The target is a bacterial molybdopterin synthase sulfur carrier subunit: MTTATATIRVRLFARYAELVGRAEAAVSVSLPATVDDVVRRLRDEFPGARELPERPLAAVNLRQVKLDTRVKDGDEVALLPPIAGG

The starting design was a 72-residue minibinder: GPSLDEVLAYLMIFMQNNGFSEDEREEVKDAVKEFVENGGSSYEELAEELSRKFSSRLGRLFRAAIKQAEAQ

Folding the sequences together gives this model.
């Protein structure tokens, strides 16, 4: 049994980019995978990513999603600080 | 100041949450890209451009996106 691997581009903004040390990262995940899996992989690869919130605001291809949303090869996941108020 | 990429990311989320269609979001993304390609660099000018080209409501969402990005 063979699972496929996807490469996901992660965009990091503001203090998230400072914590991780870069504004973009590429991570590999075994499919099927969710945004949660992408974040977990990011934490495994980049020590500063452990300081990210447990449940960051996330978008896949600039569409806000829940963290259990599936990703596919070539997707872009953006992680953003929380939206204030409102 | 905040990067345009960050402001745009918040704008797309705000538009999604305010009932704008995927097509409308793509039109706005294209307009922002054209503004930059034509040498525009001012958020105030871009806010006015989006207000005029689309609606005052969209202009307000863009200004909210700037404020959100600045709060970080």
């Amino acid at each position: 049994m063979t699972t496929a691997t996807a490469t996901i581009r992660v965009r990091l903004f503001a203090r998230y980019a400072e914590l991780v040390g870069r504004a973009e990262a590429a991570v590999s995940v075994s499919l099927p995978a969710t945004v949660d899996d992408v974040v977990r992989r990011l934490r495994d690869e980049f020590p500063g990513a452990r300081e990210l919130p447990e449940r960051p605001l996330a978008a896949v291809n600039l569409r806000q999603v829940k963290l259990d949303t599936r990703v596919k090869d070539g997707d872009e996941v953006a992680l953003l600080p929380p939206i204030a108020g409102g | 100041g905040p990067s345009l990429d960050e402001v745009l990311a918040y704008l797309m989320i705000f538009m999604q949450n305010n009932g704008f269609s995927e097509d409308e979001r793509e039109e706005v993304k294209d307009a922002v890209k054209e503004f930059v390609e034509n040498g525009g660099s001012s958020y105030e000018e871009l806010a006015e451009e989006l207000s005029r080209k689309f609606s005052s409501r969209l202009g307000r969402l863009f200004r909210a996106a700037i404020k959100q990005a600045e709060a970080q």

The site combined target strand residues R11, F13, L57, A59, E76, A78 and L80 with loop residues A14, L62, R63, Q64 and P81 through A84. The binder met it mainly through helix 1, with further contacts from helix 2, helix 4 and the final loop. All structures and outcomes here were computed, and none was measured. Each variant was made from the best design so far, called the incumbent, and compared with it.

The first variant was N17P, in helix 1, where the binder's asparagine hydrogen-bonded to target Q64. Predicted affinity was about maintained, and the start remained the incumbent. Proline cannot donate that bond and tends to disturb helices, but no reliable pose emerged to explain the tie.

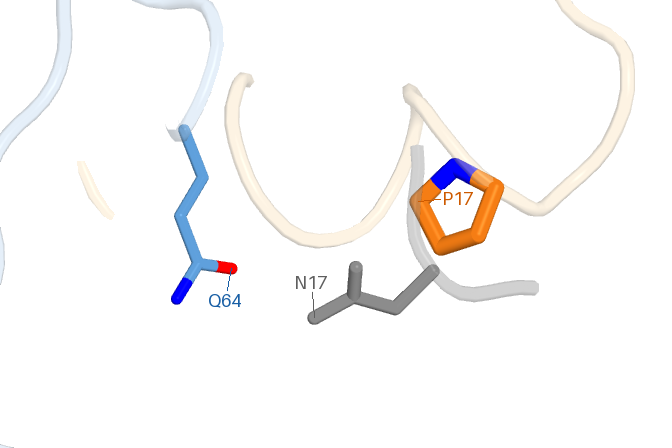
N17P is shown near target Q64, with the old side chain gray, the new one orange and target residues blue. Each close-up shows one of several predicted models, with close polar atoms joined by dashes; the description keeps to bonds found in a majority of the models.

Y10F changed a helix 1 tyrosine that lay against target L80 and I83 and hydrogen-bonded to the backbone of P81. This form was predicted to perform worse than the incumbent. Its placement was uncertain, but phenylalanine lacks only the hydroxyl, which suggested that the backbone bond mattered.

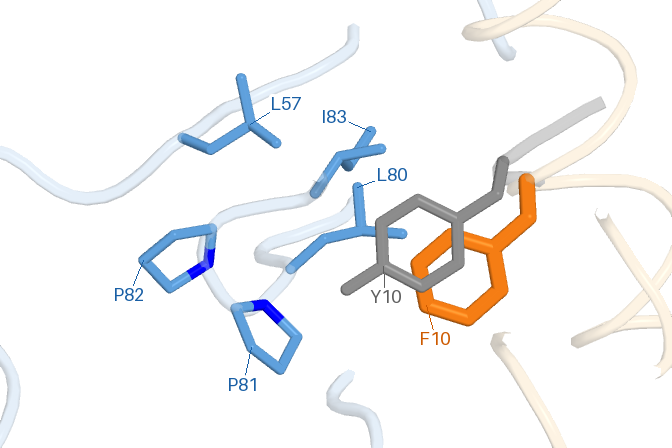
Y10F is shown with target L80, P81 and I83.

I13K replaced a helix 1 isoleucine resting against target Q64. The swap gave a weaker predicted binder, with no dependable pose. A charged lysine may have been hard to accommodate so near the target's nonpolar L57 and I83.

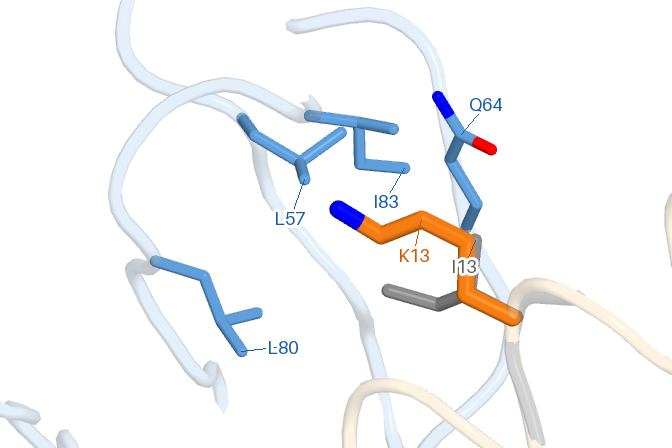
I13K is laid onto the earlier pose, with target L57, Q64 and I83.

Y10N returned to the tyrosine that touched target L80, P81 and I83. With it in place, the target was predicted to be engaged less well. The pose was unresolved, but asparagine, although polar, is probably too short to cover the nonpolar patch or reach the same backbone.

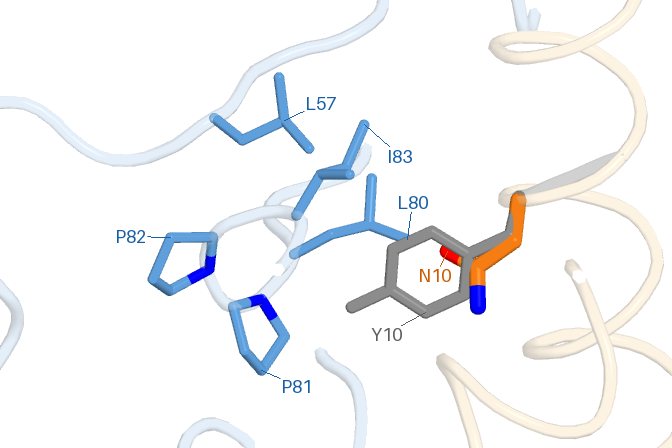
Y10N is overlaid on the earlier pose, with target L80, P81 and I83.

Q16K altered a helix 1 glutamine that contacted target R63 and Q64 and hydrogen-bonded to the Q64 backbone. Binding was expected to weaken. No trustworthy pose was obtained, though a positive charge beside R63 was a plausible liability.

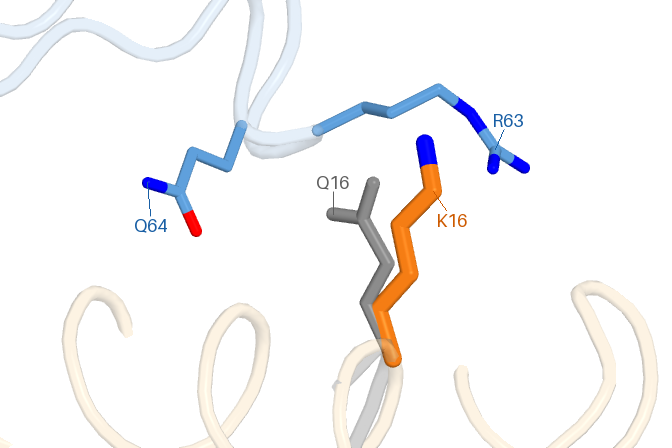
Q16K is superimposed on the earlier pose, with target R63 and Q64.

A9H/F14L changed two helix 1 residues, an alanine touching target F13 and a phenylalanine touching target I83. Predicted affinity improved, and this variant became the incumbent. H9 reached across target F13, L62 and A78 and hydrogen-bonded to E76, while L14 kept the I83 contact. Binder K29 also met target L62, and binder Q72 bonded to target R15. Histidine may have filled space that alanine left empty, but neither mutation was tested alone.

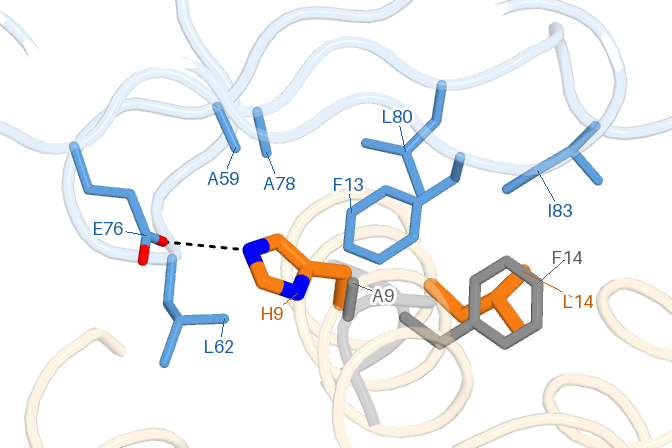
A9H/F14L is shown with target F13, L62, E76, A78 and I83.

E6M replaced a helix 1 glutamate lying against target F13. This form was predicted to perform far better than the incumbent and took its place. M6 still touched F13, binder I13 gained target L57, and the bond from binder Q72 to target R15 disappeared. A flexible, nonpolar side chain probably suited the aromatic ring better than a carboxylate, which is costly to strip of water.

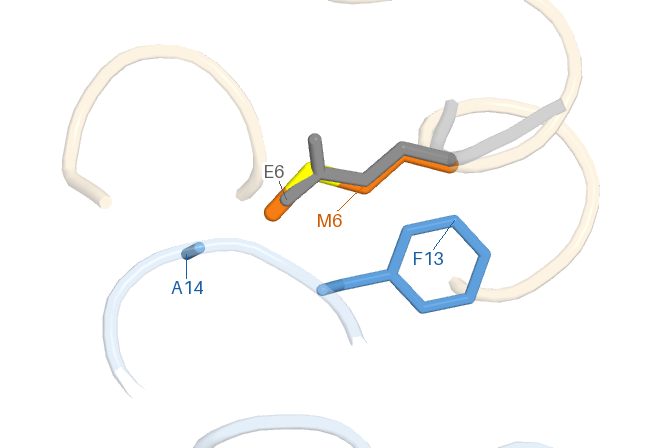
E6M is shown with target F13 and A14.

M12L/A65G combined a helix 1 position touching target L62 with a helix 4 position that had no steady target contact. The pair gave a weaker predicted binder. L12 still met L62, and binder R25 gained a bond to its backbone, but H9 lost its bond to target E76. Leucine's branching or glycine's poor helix propensity could have been responsible.

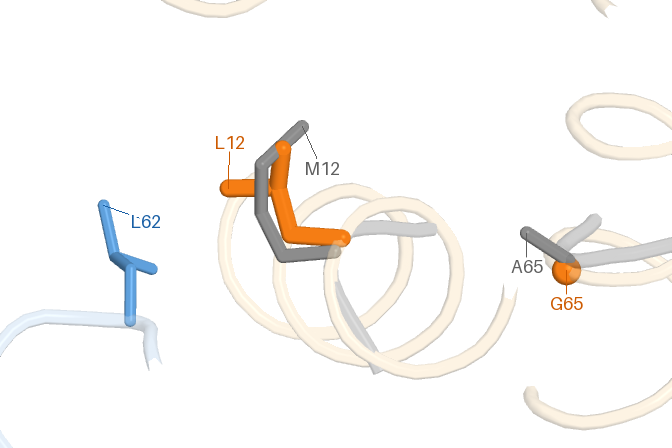
M12L/A65G is shown with target L62.

Y10M removed the binder's ring from target L80 and I83, along with its bond to P81. The target was predicted to be engaged far less well, and the binder could not be placed with confidence. Methionine is nonpolar, but it presumably could replace neither the flat ring nor the hydroxyl.

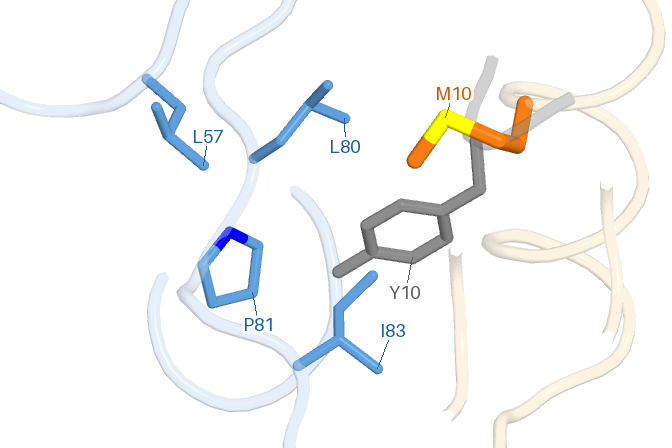
Y10M is shown with target L80, P81 and I83.

Y10F was then tried on the incumbent carrying E6M/A9H/F14L, whose tyrosine made those same contacts. Binding was expected to be much weaker. F10 still lay against target L80 and I83, and binder Q68 added contact with target A84, but the P81 bond was gone. With the ring's packing preserved, the missing hydroxyl was the likeliest cause.

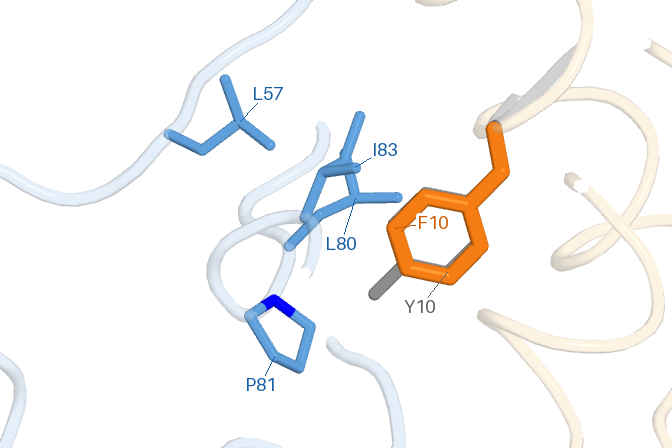
Y10F is shown with target L57, L80, P81 and I83.

Y10F/K29F paired that mutation with one in helix 2, where the lysine touched target L62. Predicted affinity worsened sharply. Both phenylalanines kept the packing contacts of the residues they replaced, but the P81 bond was absent. Binder Q68 again touched target A84 and this time lost its bond to the P82 backbone. Y10F alone could account for a large loss, so little was learned about K29F.

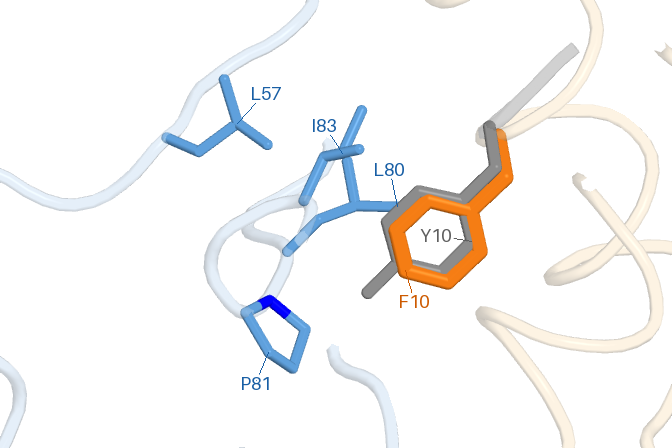
The Y10F mutation of this pair is shown with target L80, P81 and I83.

H9M replaced the binder histidine that now contacted target F13, L62, A78 and L80 and bonded to E76. This form was predicted to perform far worse than the incumbent. M9 touched the same nonpolar residues without the bond. Binder D5 lost contact with target F13 and binder M12 with target L62, although R25 bonded to the L62 backbone. Histidine's rigid, polar ring may have seated the helix in a way that a flexible chain could not.

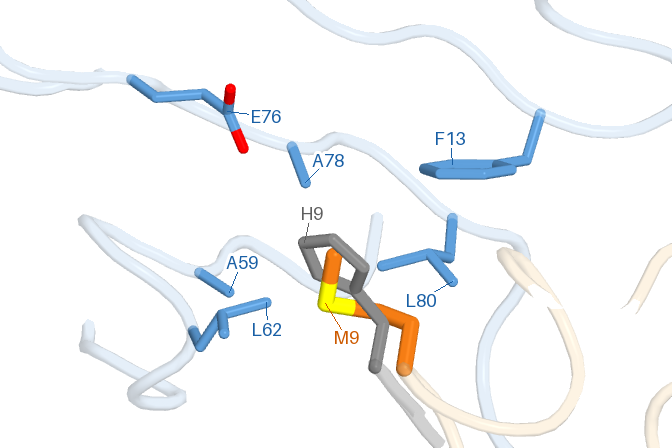
H9M is shown with target F13, L62, E76, A78 and L80.

L14I altered the binder leucine resting on target I83. The result was predicted to bind much like the incumbent, which was retained. I14 only grazed I83, suggesting that close packing here contributed little.

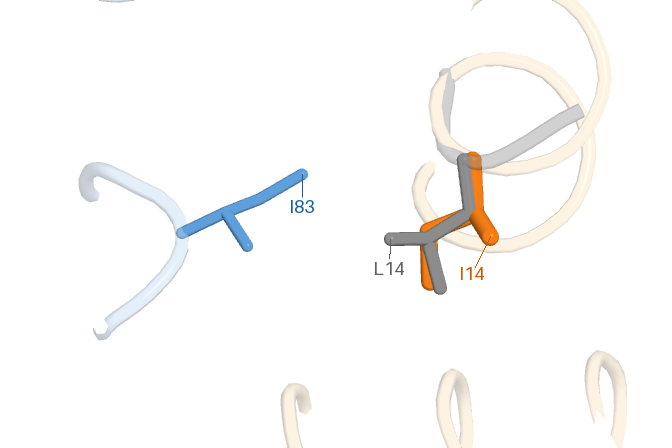
L14I is shown with target I83.

N17I revisited the binder asparagine bonded to target Q64. The target was predicted to be engaged far less well, with no reliable pose. Isoleucine's branched, nonpolar bulk may have sat badly beside Q64. Loss of the bond was an incomplete explanation, since proline had also removed it and tied, albeit in the starting design.

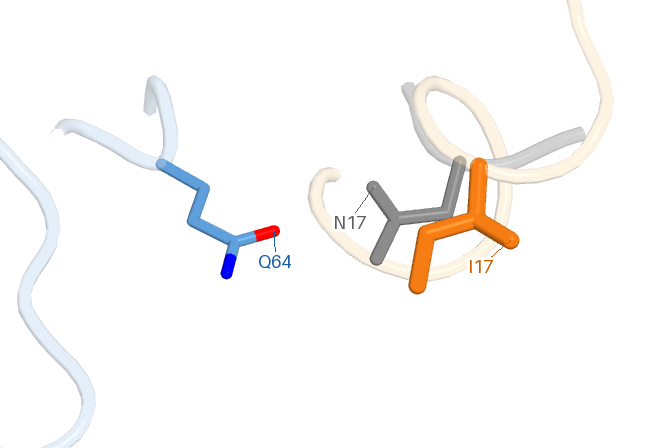
N17I is laid onto the earlier pose, with target Q64.

M12L/Q72L changed the binder methionine on target L62 and the terminal glutamine on target A14 and P81. Binding was expected to be much weaker. Both leucines kept those contacts, so the interface offered no explanation. Both variants containing M12L had fared poorly, but neither isolated it.

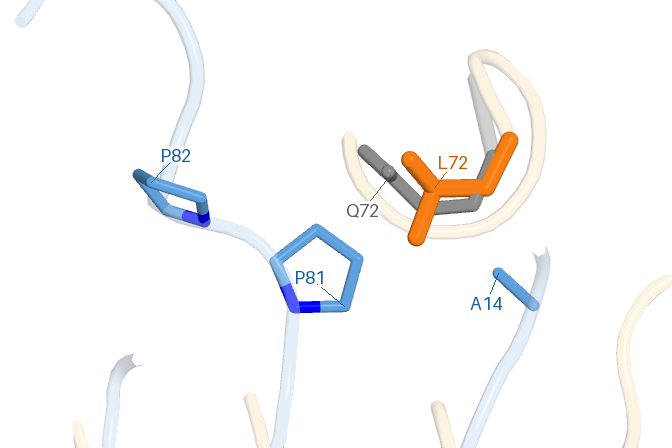
The Q72L mutation of this pair is shown with target A14, P81 and P82.

L11I changed a helix 1 residue with no steady target contact. Predicted affinity improved, making this the incumbent. I11 made no steady contact either. Binder R25 gained a bond to the target L62 backbone, while H9 lost its bond to target E76 and Q72 lost target A14. These shifts did not clearly explain the gain, which may have come from packing within the binder. They did suggest that the E76 bond was dispensable.

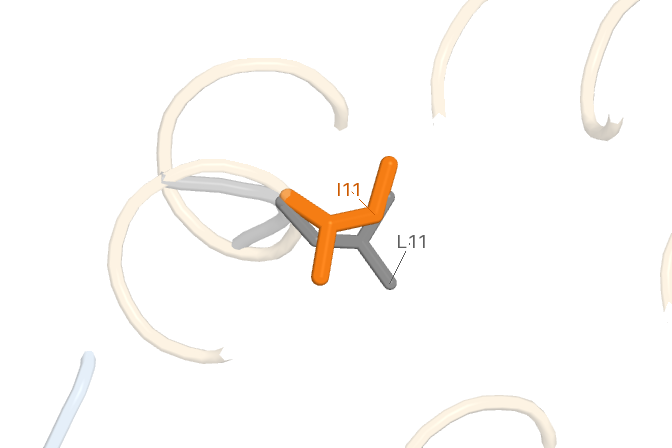
L11I is shown, with no target residue close enough to draw.

A65G was tried alone, at the helix 4 alanine that lacked steady target contact. The swap gave a weaker predicted binder. G65 also stayed clear of the target, while binder D5 came near the like-charged target E76. Glycine may have loosened the helix, which could also have contributed to the M12L/A65G result.

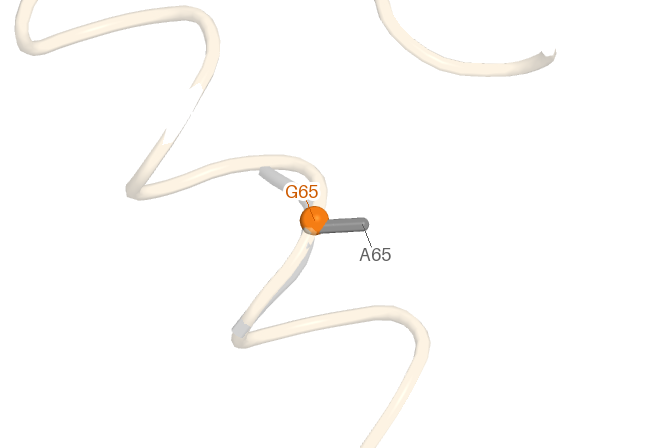
A65G is shown, with no target residue near enough to appear.

The best design carried E6M/A9H/L11I/F14L. It had a confidently modelled interface and was predicted to bind far better than the start: GPSLDMVLHYIMILMQNNGFSEDEREEVKDAVKEFVENGGSSYEELAEELSRKFSSRLGRLFRAAIKQAEAQ

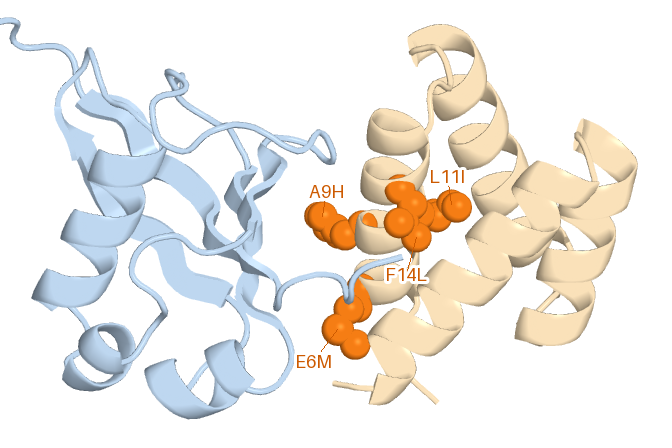
The final complex has the target in pale blue, the binder in pale orange and the side chains that differ from the start as orange spheres.

For this target, the predictions favored a helix 1 that covered nonpolar surface while hydrogen-bonding to the neighboring loops. Binder position 10 needed tyrosine, with its ring on target L80 and I83 and its hydroxyl available to the P81 backbone. Position 6 favored methionine over glutamate against target F13, and position 9 favored histidine over methionine among target F13, L62, A78 and L80. Around target Q64, the best design kept nonpolar I13 and the neutral amides Q16 and N17, while position 14 accepted leucine or isoleucine. Salt bridges from binder D5 and E22 to target R11 and R63, and bonds from binder Q68 to the target's P82 and A84 backbone, were present but never tested directly.

Away from the interface, the predictions favored isoleucine at binder position 11 and alanine at 65. They argued against replacing Y10, placing lysine at 13 or 16, isoleucine at 17 or glycine at 65, and, less certainly, changing M12 to leucine.